Q: A tryptophan sits in a loop beside the helices and strand that form this site. The target is a nuclear transport factor 2 family protein from Amycolatopsis, possibly just one domain, and the binder is a nanobody.

Target: MAHEELIDLEQQGWQALMATPAAARKFYDSVFDDRVVVLLSDLPPIRARDEALDALCGAVWEEFRLHGLRCVQVSEGTGVVRYSIAATRSALPYSAQVSSVYARRAGGWKLTFHQRTRR

Starting binder: EVQLVESGGGLVQAGGSLRLSCAASGFTVGLSSVYWYRQAPGKEREWVAAIQPSGSTNYADSVKGRFTISRDNSKNTVYLQMNSLKPEDTAVYYCNVLVRLSEDDIRNYWGQGTQVTVSS

Computed backbone of the complex, before any changes:
């Protein structure tokens, strides 16, 4: 049950990234926890909400495949989704290992940590 | 292998209607989230409508009340009924689907698109 919800949130994020930067920004703004941390390859940790939105939502994504999906609910209120992604980003191949941590809040599951390690 | 083929586009006068079809093969459409997108020349691609496996539907504000997404599982096909068309609706319309290929693999697929042209 929770595994399906968390995997669905990850899928929704990638689908929003394929739409427009504005759609992606709306989605991530809706799921970001107040203290979200984003780690992208070769950048220091991003803790400012607007900086995180800018970093995640600026590229054009055309296709994606998630592979090796694993979801672990480490407690009733905390789940981790990890996978590899192969995608086309601005007409170029992109691949990364992805880890996302969600925490249960009054408004639903919120993304507290998101890491992409580019391959 | 997964394929999506859009059809039903064409030239229509403002105020008119068209029904687009997205015929799917290689997967069961009723088990996937299916989306309609559109892209006008020189514009960013925008989301239009979605239907979930549950049957739940959602629409972009610009088309709400005018467009209806639906699904016929017996034909493995998703439709977009477009009414009260405006020149602003002119675009290539694409379907997109998320397919669960296995327990741990998910991939999106695009169709080739179908042109809708709305003249005043």
């Amino acid at each position: 049950m929770a595994h399906e919800e968390l995997i669905d949130l990850e899928q929704q994020g990638w689908q929003a990234l394929m739409a427009t930067p504005a759609a992606a920004r709306k989605f991530y703004d809706s799921v970001f926890d107040d203290r979200v941390v984003v780690l992208l390859s070769d950048l220091p940790p991003i803790r400012a909400r607007d900086e995180a939105l800018d970093a995640l939502c600026g590229a054009v994504w055309e296709e994606f495949r998630l592979h090796g999906l694993r979801c672990v609910q480490v407690s009733e209120g905390t789940g981790v989704v990890r996978y590899s992604i192969a995608a086309t980003r601005s007409a170029l191949p992109y691949s990364a290992q992805v880890s996302s941590v969600y925490a249960r809040r009054a408004g639903g599951w919120k993304l507290t940590f998101h890491q992409r390690t580019r391959r | 292998e997964v394929q999506l083929v859009e059809s039903g586009g064409g030239l229509v006068q403002a105020g008119g209607s068209l029904r687009l079809s997205c015929a799917a093969s290689g997967f069961t459409v009723g088990l996937s989230s299916v989306y309609w997108y559109r892209q006008a020349p020189g514009k960013e691609r925008e989301w239009v409508a979605a239907i979930q496996p549950s049957g739940s539907t959602n629409y972009a504000d610009s088309v709400k009340g005018r467009f209806t997404i639906s699904r016929d599982n017996s034909k493995n096909t998703v439709y977009l009924q477009m009414n009260s068309l405006k020149p602003e609706d002119t675009a290539v319309y694409y379907c997109n689907v998320l397919v669960r290929l296995s327990e741990d693999d998910i991939r999106n697929y695009w169709g080739q698109g179908t042109q809708v042209t709305v003249s005043s």

How should I read the comparisons?

A: The structures and the direction of every binding change are computed, and no measurement confirms them. Each design is compared with the reference, the best so far. Numbering runs sequentially along each chain, without an antibody scheme. Mutations are always in the binder.

Q: The starting binder has no reliable placement on the target, so its CDR3 residue N96 has no known partner. How would N96W fare?

A: Likely worse than the reference. The placement stays uncertain, so contacts cannot explain why.

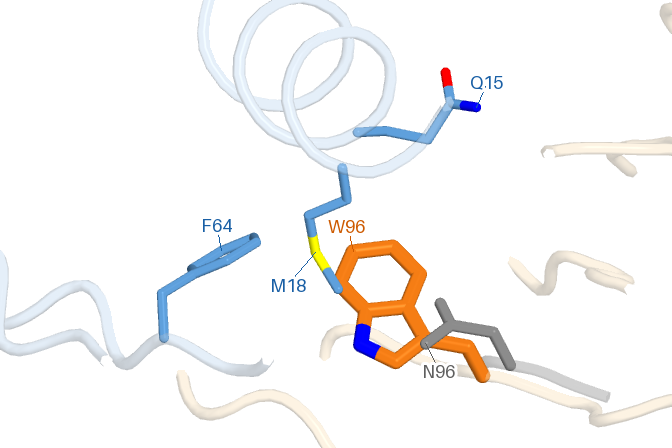
N96W with target Q15, M18 and F64; in close-ups the old side chain is gray, the new one orange and target residues blue. The close-ups each come from a single predicted structure, whose polar contacts are dashed; the discussion ignores those that don't recur across predictions.

Q: Is R100F, at another CDR3 position without defined contacts, likely to harm binding?

A: Yes, likely harmful. It trades a positive charge for an aromatic ring, and no dependable interface appears.

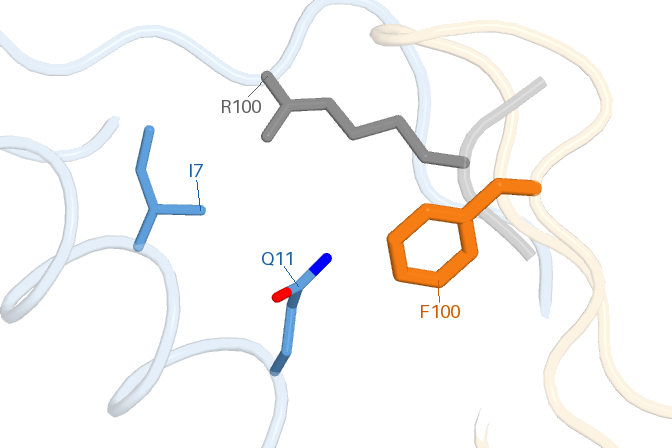
R100F with target I7 and Q11.

Q: Can L101Y, at the equally unplaced residue next door, be regarded as beneficial?

A: No, it is predicted to be detrimental. The larger, more polar side chain leaves the docking unresolved.

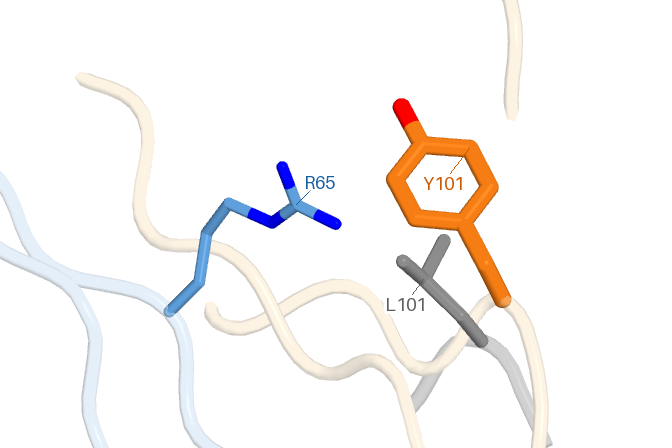
L101Y with target R65.

Q: Does N96I/D105I/I106Q, at three CDR3 positions with no assigned partners, leave affinity intact?

A: No, predicted affinity drops. The binder still does not settle, and no single mutation can be blamed.

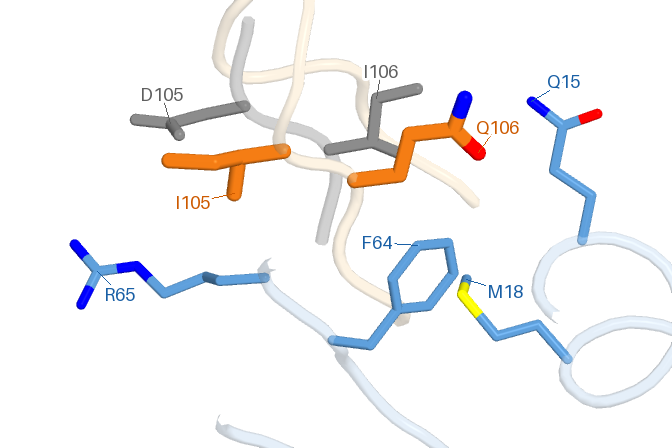
D105I and I106Q with target Q15, M18, F64 and R65, the old binder overlaid on the new pose.

Q: N108, late in CDR3, also lacks known contacts. What is the net effect of N108F?

A: A predicted net loss. The added ring finds no clear resting place.

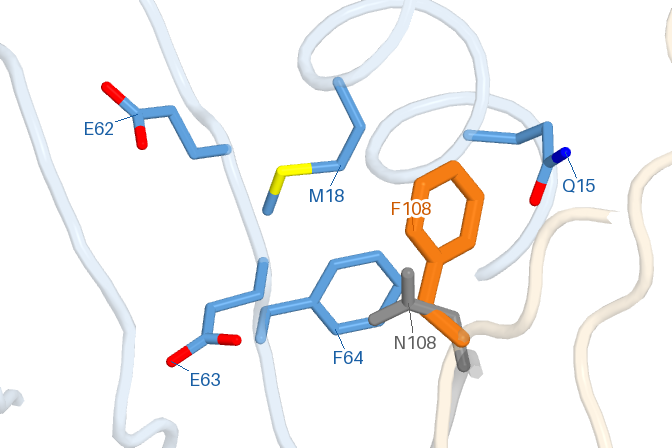
N108F with target Q15, M18, E62, E63 and F64.

Q: How would L98Q/N108K fare, putting polar and charged side chains at two unplaced CDR3 positions?

A: Likely worse than the reference. The modelled complex is again too uncertain to supply a reason.

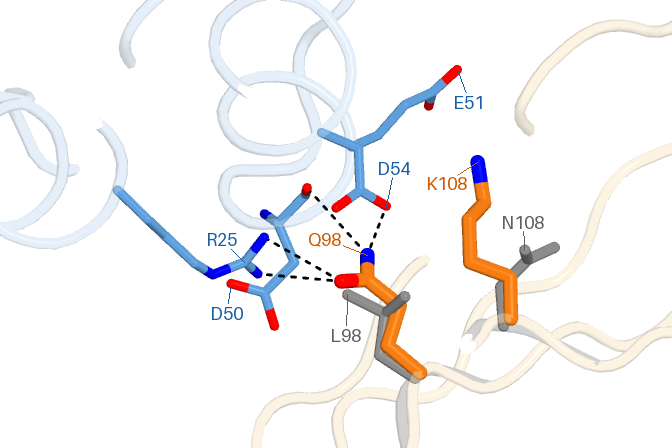
L98Q and N108K with target R25, D50, E51 and D54, the old binder overlaid on the new pose.

Q: Y35S/N96L/D104W changes CDR1 and CDR3, again at residues with no established contacts. Is it likely to be harmful?

A: Yes, likely harmful. No trustworthy pose emerges, and the three effects cannot be separated here.

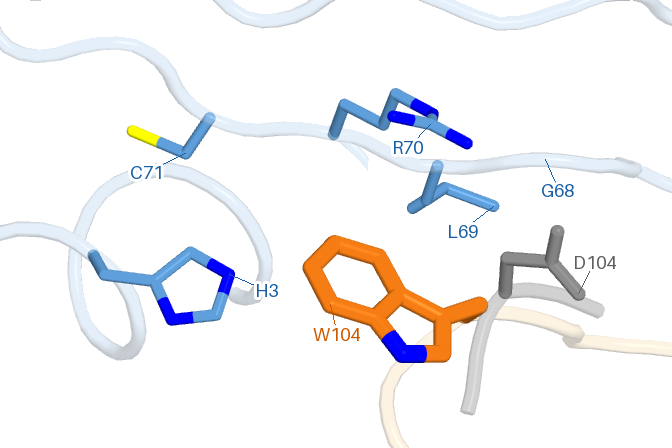
D104W with target H3, G68, L69, R70 and C71.

Q: Can R100Y, replacing that same unplaced arginine, be regarded as beneficial?

A: No, it is expected to be detrimental. Like phenylalanine, tyrosine leaves the pose undetermined, so the starting binder remains the reference.

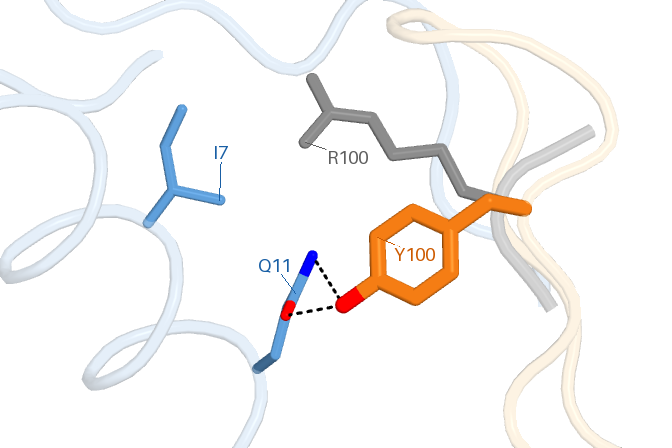
R100Y with target I7 and Q11.

Q: Does D104W alone, where the aspartate has no defined partner, leave affinity intact?

A: Predicted affinity actually increases, and this becomes the reference. The binder now has a credible pose. W104 forms backbone-to-backbone hydrogen bonds with target G68 and L69 and lies against target G68 and R70. Any of the residues tried here could offer those backbone groups, so the side chain may help by settling the loop in place. The earlier Y35S/N96L pair apparently masks the benefit.

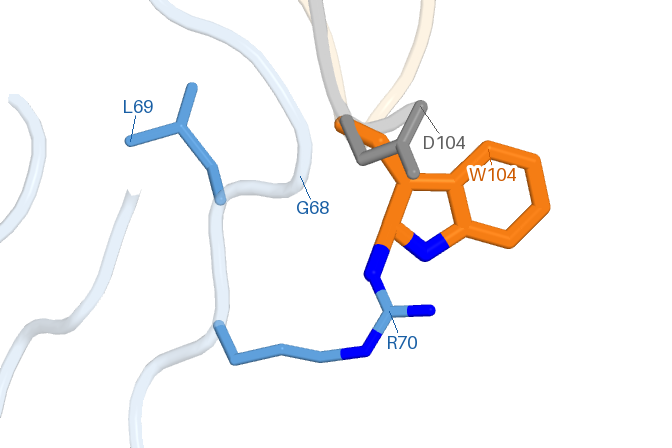
D104W with target G68, L69 and R70.

Q: Besides those W104 contacts, D105 grazes target L66 through L69, and R107 rests against the like-charged target R65. What is the net effect of W104E/D105Y/R107D?

A: A large predicted loss, and the pose becomes uncertain again. An aspartate opposite target R65 looks attractive on paper, but it cannot rescue this combination. Losing the tryptophan may matter, though its share is not isolated.

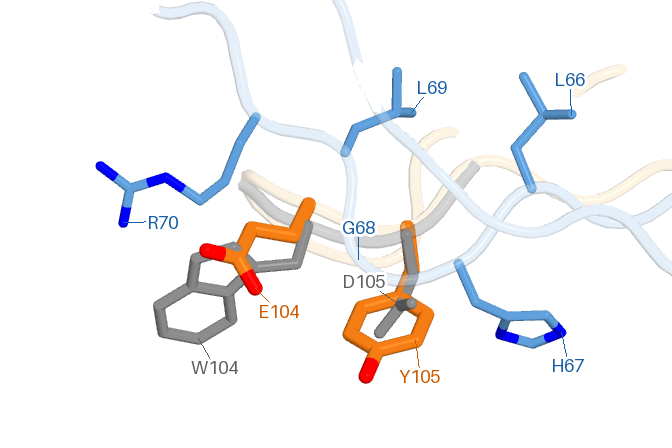
W104E and D105Y with target L66, H67, G68, L69 and R70.

Q: V34 in CDR1 has no lasting target contact, while L98 lies against target Q11 and F64. How would V34T/L98A fare?

A: Likely far better than the reference, which it replaces. T34 also stays off the target, and A98 touches only target Q11. Elsewhere, binder Y35 gains a hydrogen bond to target Q11, and framework R45 pairs its backbone with that of target T20. A smaller residue at 98 may let the binder sit closer, although T34 could contribute indirectly.

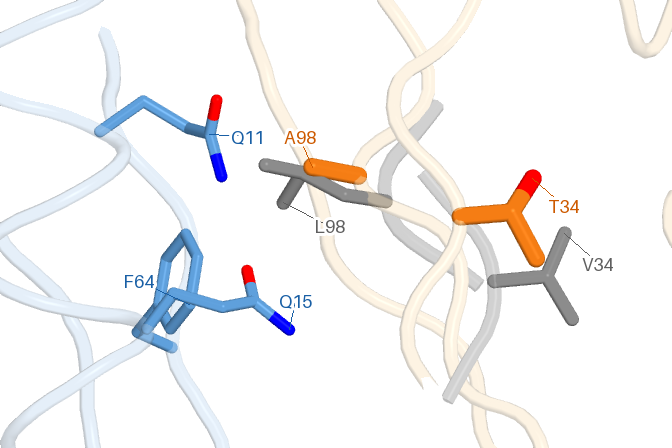
V34T and L98A with target Q11, Q15 and F64.

Q: Y35 also leans on target Q15, and A98 has just its Q11 contact. Is Y35N/A98N likely to be harmful?

A: Yes, likely harmful. N98 hydrogen-bonds to target Q15 and touches F64, but N35 hardly reaches Q15. Binder R45 loses its bonds to the target backbone at M18 and T20, binder Y37 switches its backbone partner from target Q15 to M18, and binder W47 meets target A19. The new bond seems to come at the price of a shifted framework.

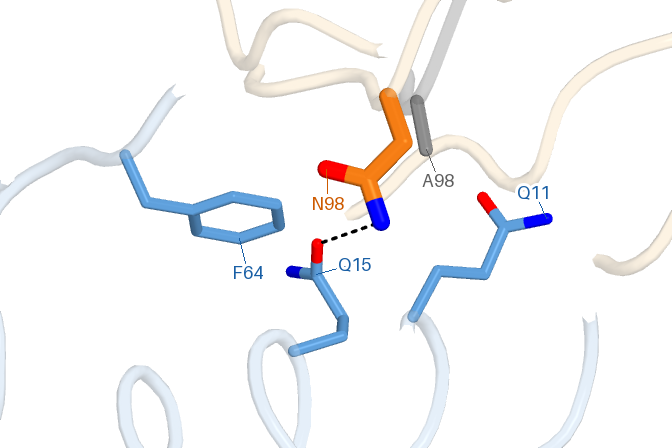
A98N with target Q11, Q15 and F64.

Q: S33 only brushes target Q11, W104 bonds through its backbone to target G68 and L69, and D105 bonds to the G68 backbone. Can S33N/W104D/D105T be regarded as beneficial?

A: Yes, it is predicted to be beneficial and is carried forward. N33 hydrogen-bonds to target D8 and Q11, plausibly because its amide reaches farther than serine's hydroxyl. T105 rests on target R65. The restored D104 keeps both backbone bonds and lies against target G68 and L69, so tryptophan is dispensable in this setting. The gain belongs to the set as a whole.

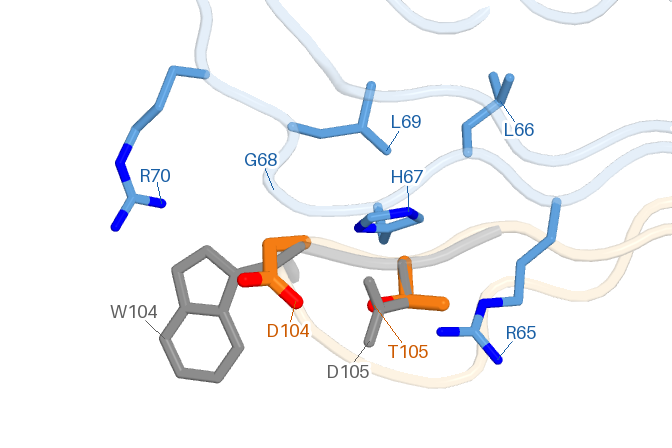
W104D and D105T with target R65, L66, H67, G68, L69 and R70.

Q: Y35 still bonds to target Q11 and leans on Q15, and N96 hydrogen-bonds to that same Q15. Does Y35H/N96D leave affinity intact?

A: No, predicted affinity drops sharply. H35 keeps only the Q15 contact, and D96 merely skims target Q15 and M18. Binder N33 loses its bond to target Q11, and binder Y37 loses one to Q15. New contacts from binder W47 to target A19 and binder A98 to Q15 do not compensate. Aspartate lacks asparagine's hydrogen-bond donor, and its charge may be costly beside the nonpolar target M18.

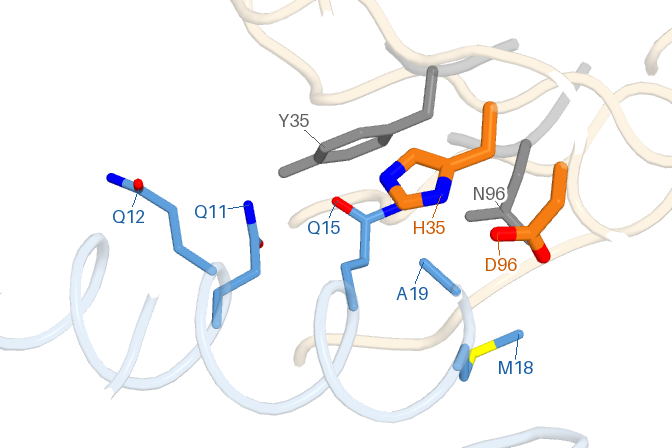
Y35H and N96D with target Q11, Q12, Q15, M18 and A19.

Q: N33 bonds to target D8 and Q11. N108 nestles against target M18, E63 and F64 and hydrogen-bonds to the F64 backbone. What is the net effect of N33D/N108S?

A: A large predicted loss. S108 keeps the backbone bonds and loses only the contact with target E63. D33 gives up both hydrogen bonds and just grazes target Q12, while binder Y35 and Y37 lose bonds to target Q11 and Q15. Repulsion between D33 and target D8 is a plausible cause, though S108 may share the blame.

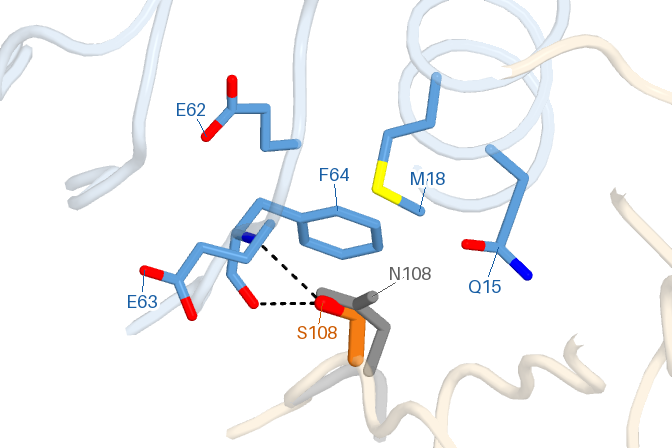
N108S with target Q15, M18, E62, E63 and F64.

Q: I106 touches target Q11 and L69 and pairs its backbone with target L66. With Y35 still engaging target Q11 and Q15, how would Y35F/I106L fare?

A: Likely far worse than the reference. F35 stays on target Q15 but has no hydroxyl to offer Q11. L106 keeps the backbone pairing and the Q11 contact, exchanging target L69 for F64 and L66. Binder T105 gains a bond to target H67, while binder N33 and Y37 lose theirs to target Q11 and Q15. Keeping a bulky ring without its polar tip may be costly, or leucine's different branching may fit poorly.

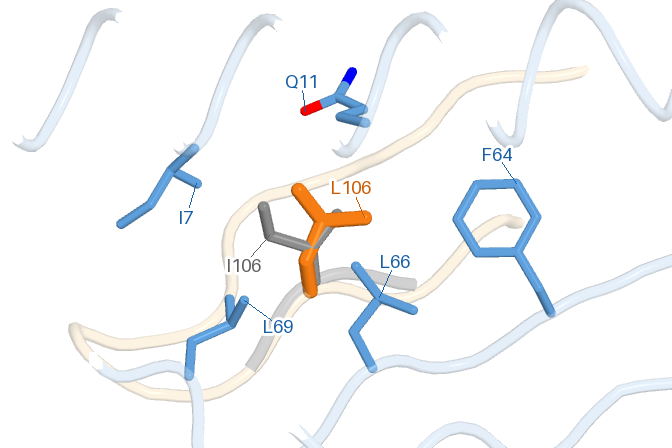
I106L with target I7, Q11, F64, L66 and L69.

Q: Y35 has the same contacts, and R107 still lies against the positive target R65. Is Y35V/R107Q likely to be harmful?

A: No, likely beneficial, and it becomes the reference. Q107 stays against target R65 and now hydrogen-bonds to it and to the target F64 backbone, so a neutral amide plausibly turns repulsion into attraction. V35 retains the contact with target Q15, and framework E44 and W47 reach target T20 and A23.

Position 35 and N33 lose their bonds to target Q11, binder I106 also leaves Q11, and binder Y37 loses a bond to Q15. Since these bonds also vanish in the Y35H and Y35F designs, their loss alone cannot explain those setbacks. Valine may fit better, or Q107 may outweigh its cost.

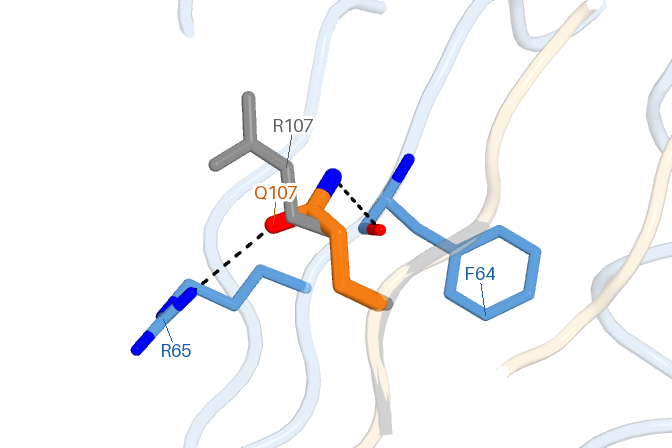
R107Q with target F64 and R65.

Q: V35 sits against target Q15, and L101 makes only glancing contact with target R65. Can V35T/L101D be regarded as beneficial?

A: No, it is predicted to be strongly detrimental. Neither new residue holds a contact, so D101 forms no salt bridge with target R65. Binder Y37 stops lying against target M18 and A19 and moves its backbone bond from target Q15 to M18. Binder R45 gains a bond to the target E62 backbone, and binder W47 meets target A19. Swapping a valine methyl for a hydroxyl may unsettle this patch, but D101 could also be responsible.

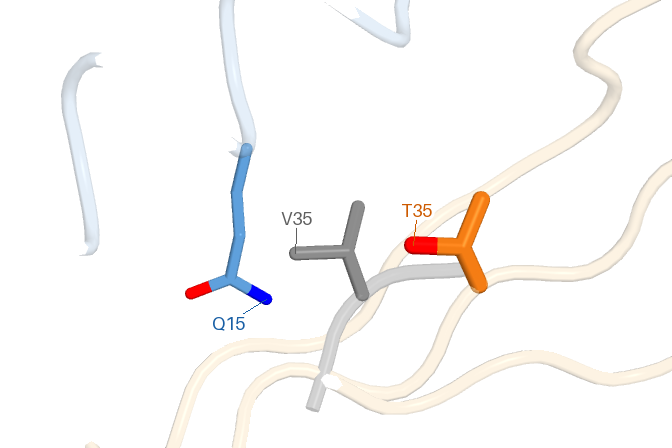
V35T with target Q15.

Q: Which design comes out best overall?

A: The one carrying S33N/V34T/Y35V/L98A/D105T/R107Q, with position 104 back at its original aspartate. It is predicted to bind far better than the start, and its modelled interface is confident.

Its sequence: EVQLVESGGGLVQAGGSLRLSCAASGFTVGLSNTVWYRQAPGKEREWVAAIQPSGSTNYADSVKGRFTISRDNSKNTVYLQMNSLKPEDTAVYYCNVAVRLSEDTIQNYWGQGTQVTVSS

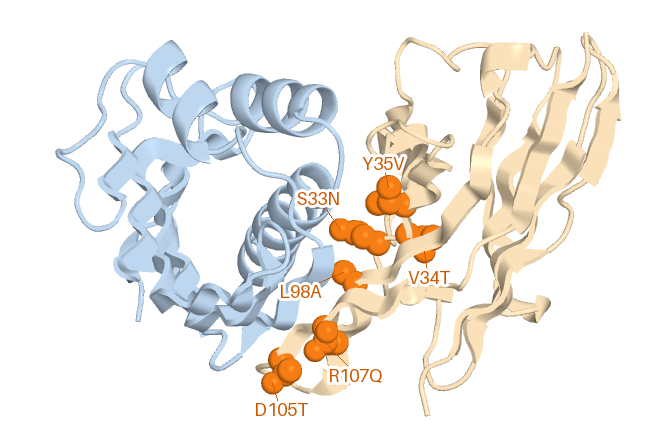
The final complex, with the target pale blue, the binder pale orange and side chains that differ from the start as orange spheres.

Q: What does this target want from a binder?

A: The predictions favor a CDR3 that runs alongside the target's strand and the loop after it. Binder D104, I106 and N108 pair their backbones with target G68 and L69, L66, and F64, respectively. Between them, the favored residues at target R65 are neutral and polar: threonine at 105 and glutamine at 107.

Against the helix, the models favor amides at binder 33 and 96, bonding to target D8 and Q15. They also favor small nonpolar residues, valine at 35 against target Q15 and alanine at 98 against Q11.

The framework completes the modelled interface. Binder Y37 and W110 lie against target M18, and binder R45 bonds to the target backbone at M18, T20 and the loop tryptophan W61. Salt bridges at the edges join binder D61 to target K26 and CDR3 R100 to target E4.

The predictions argue against acids at binder 33, 96 and 101, and against serine, asparagine, histidine, phenylalanine or threonine at 35, although each appears only alongside other mutations. Single aromatic substitutions at 96, 100, 101 and 108 also fare worse, but only in the starting binder, whose placement is uncertain.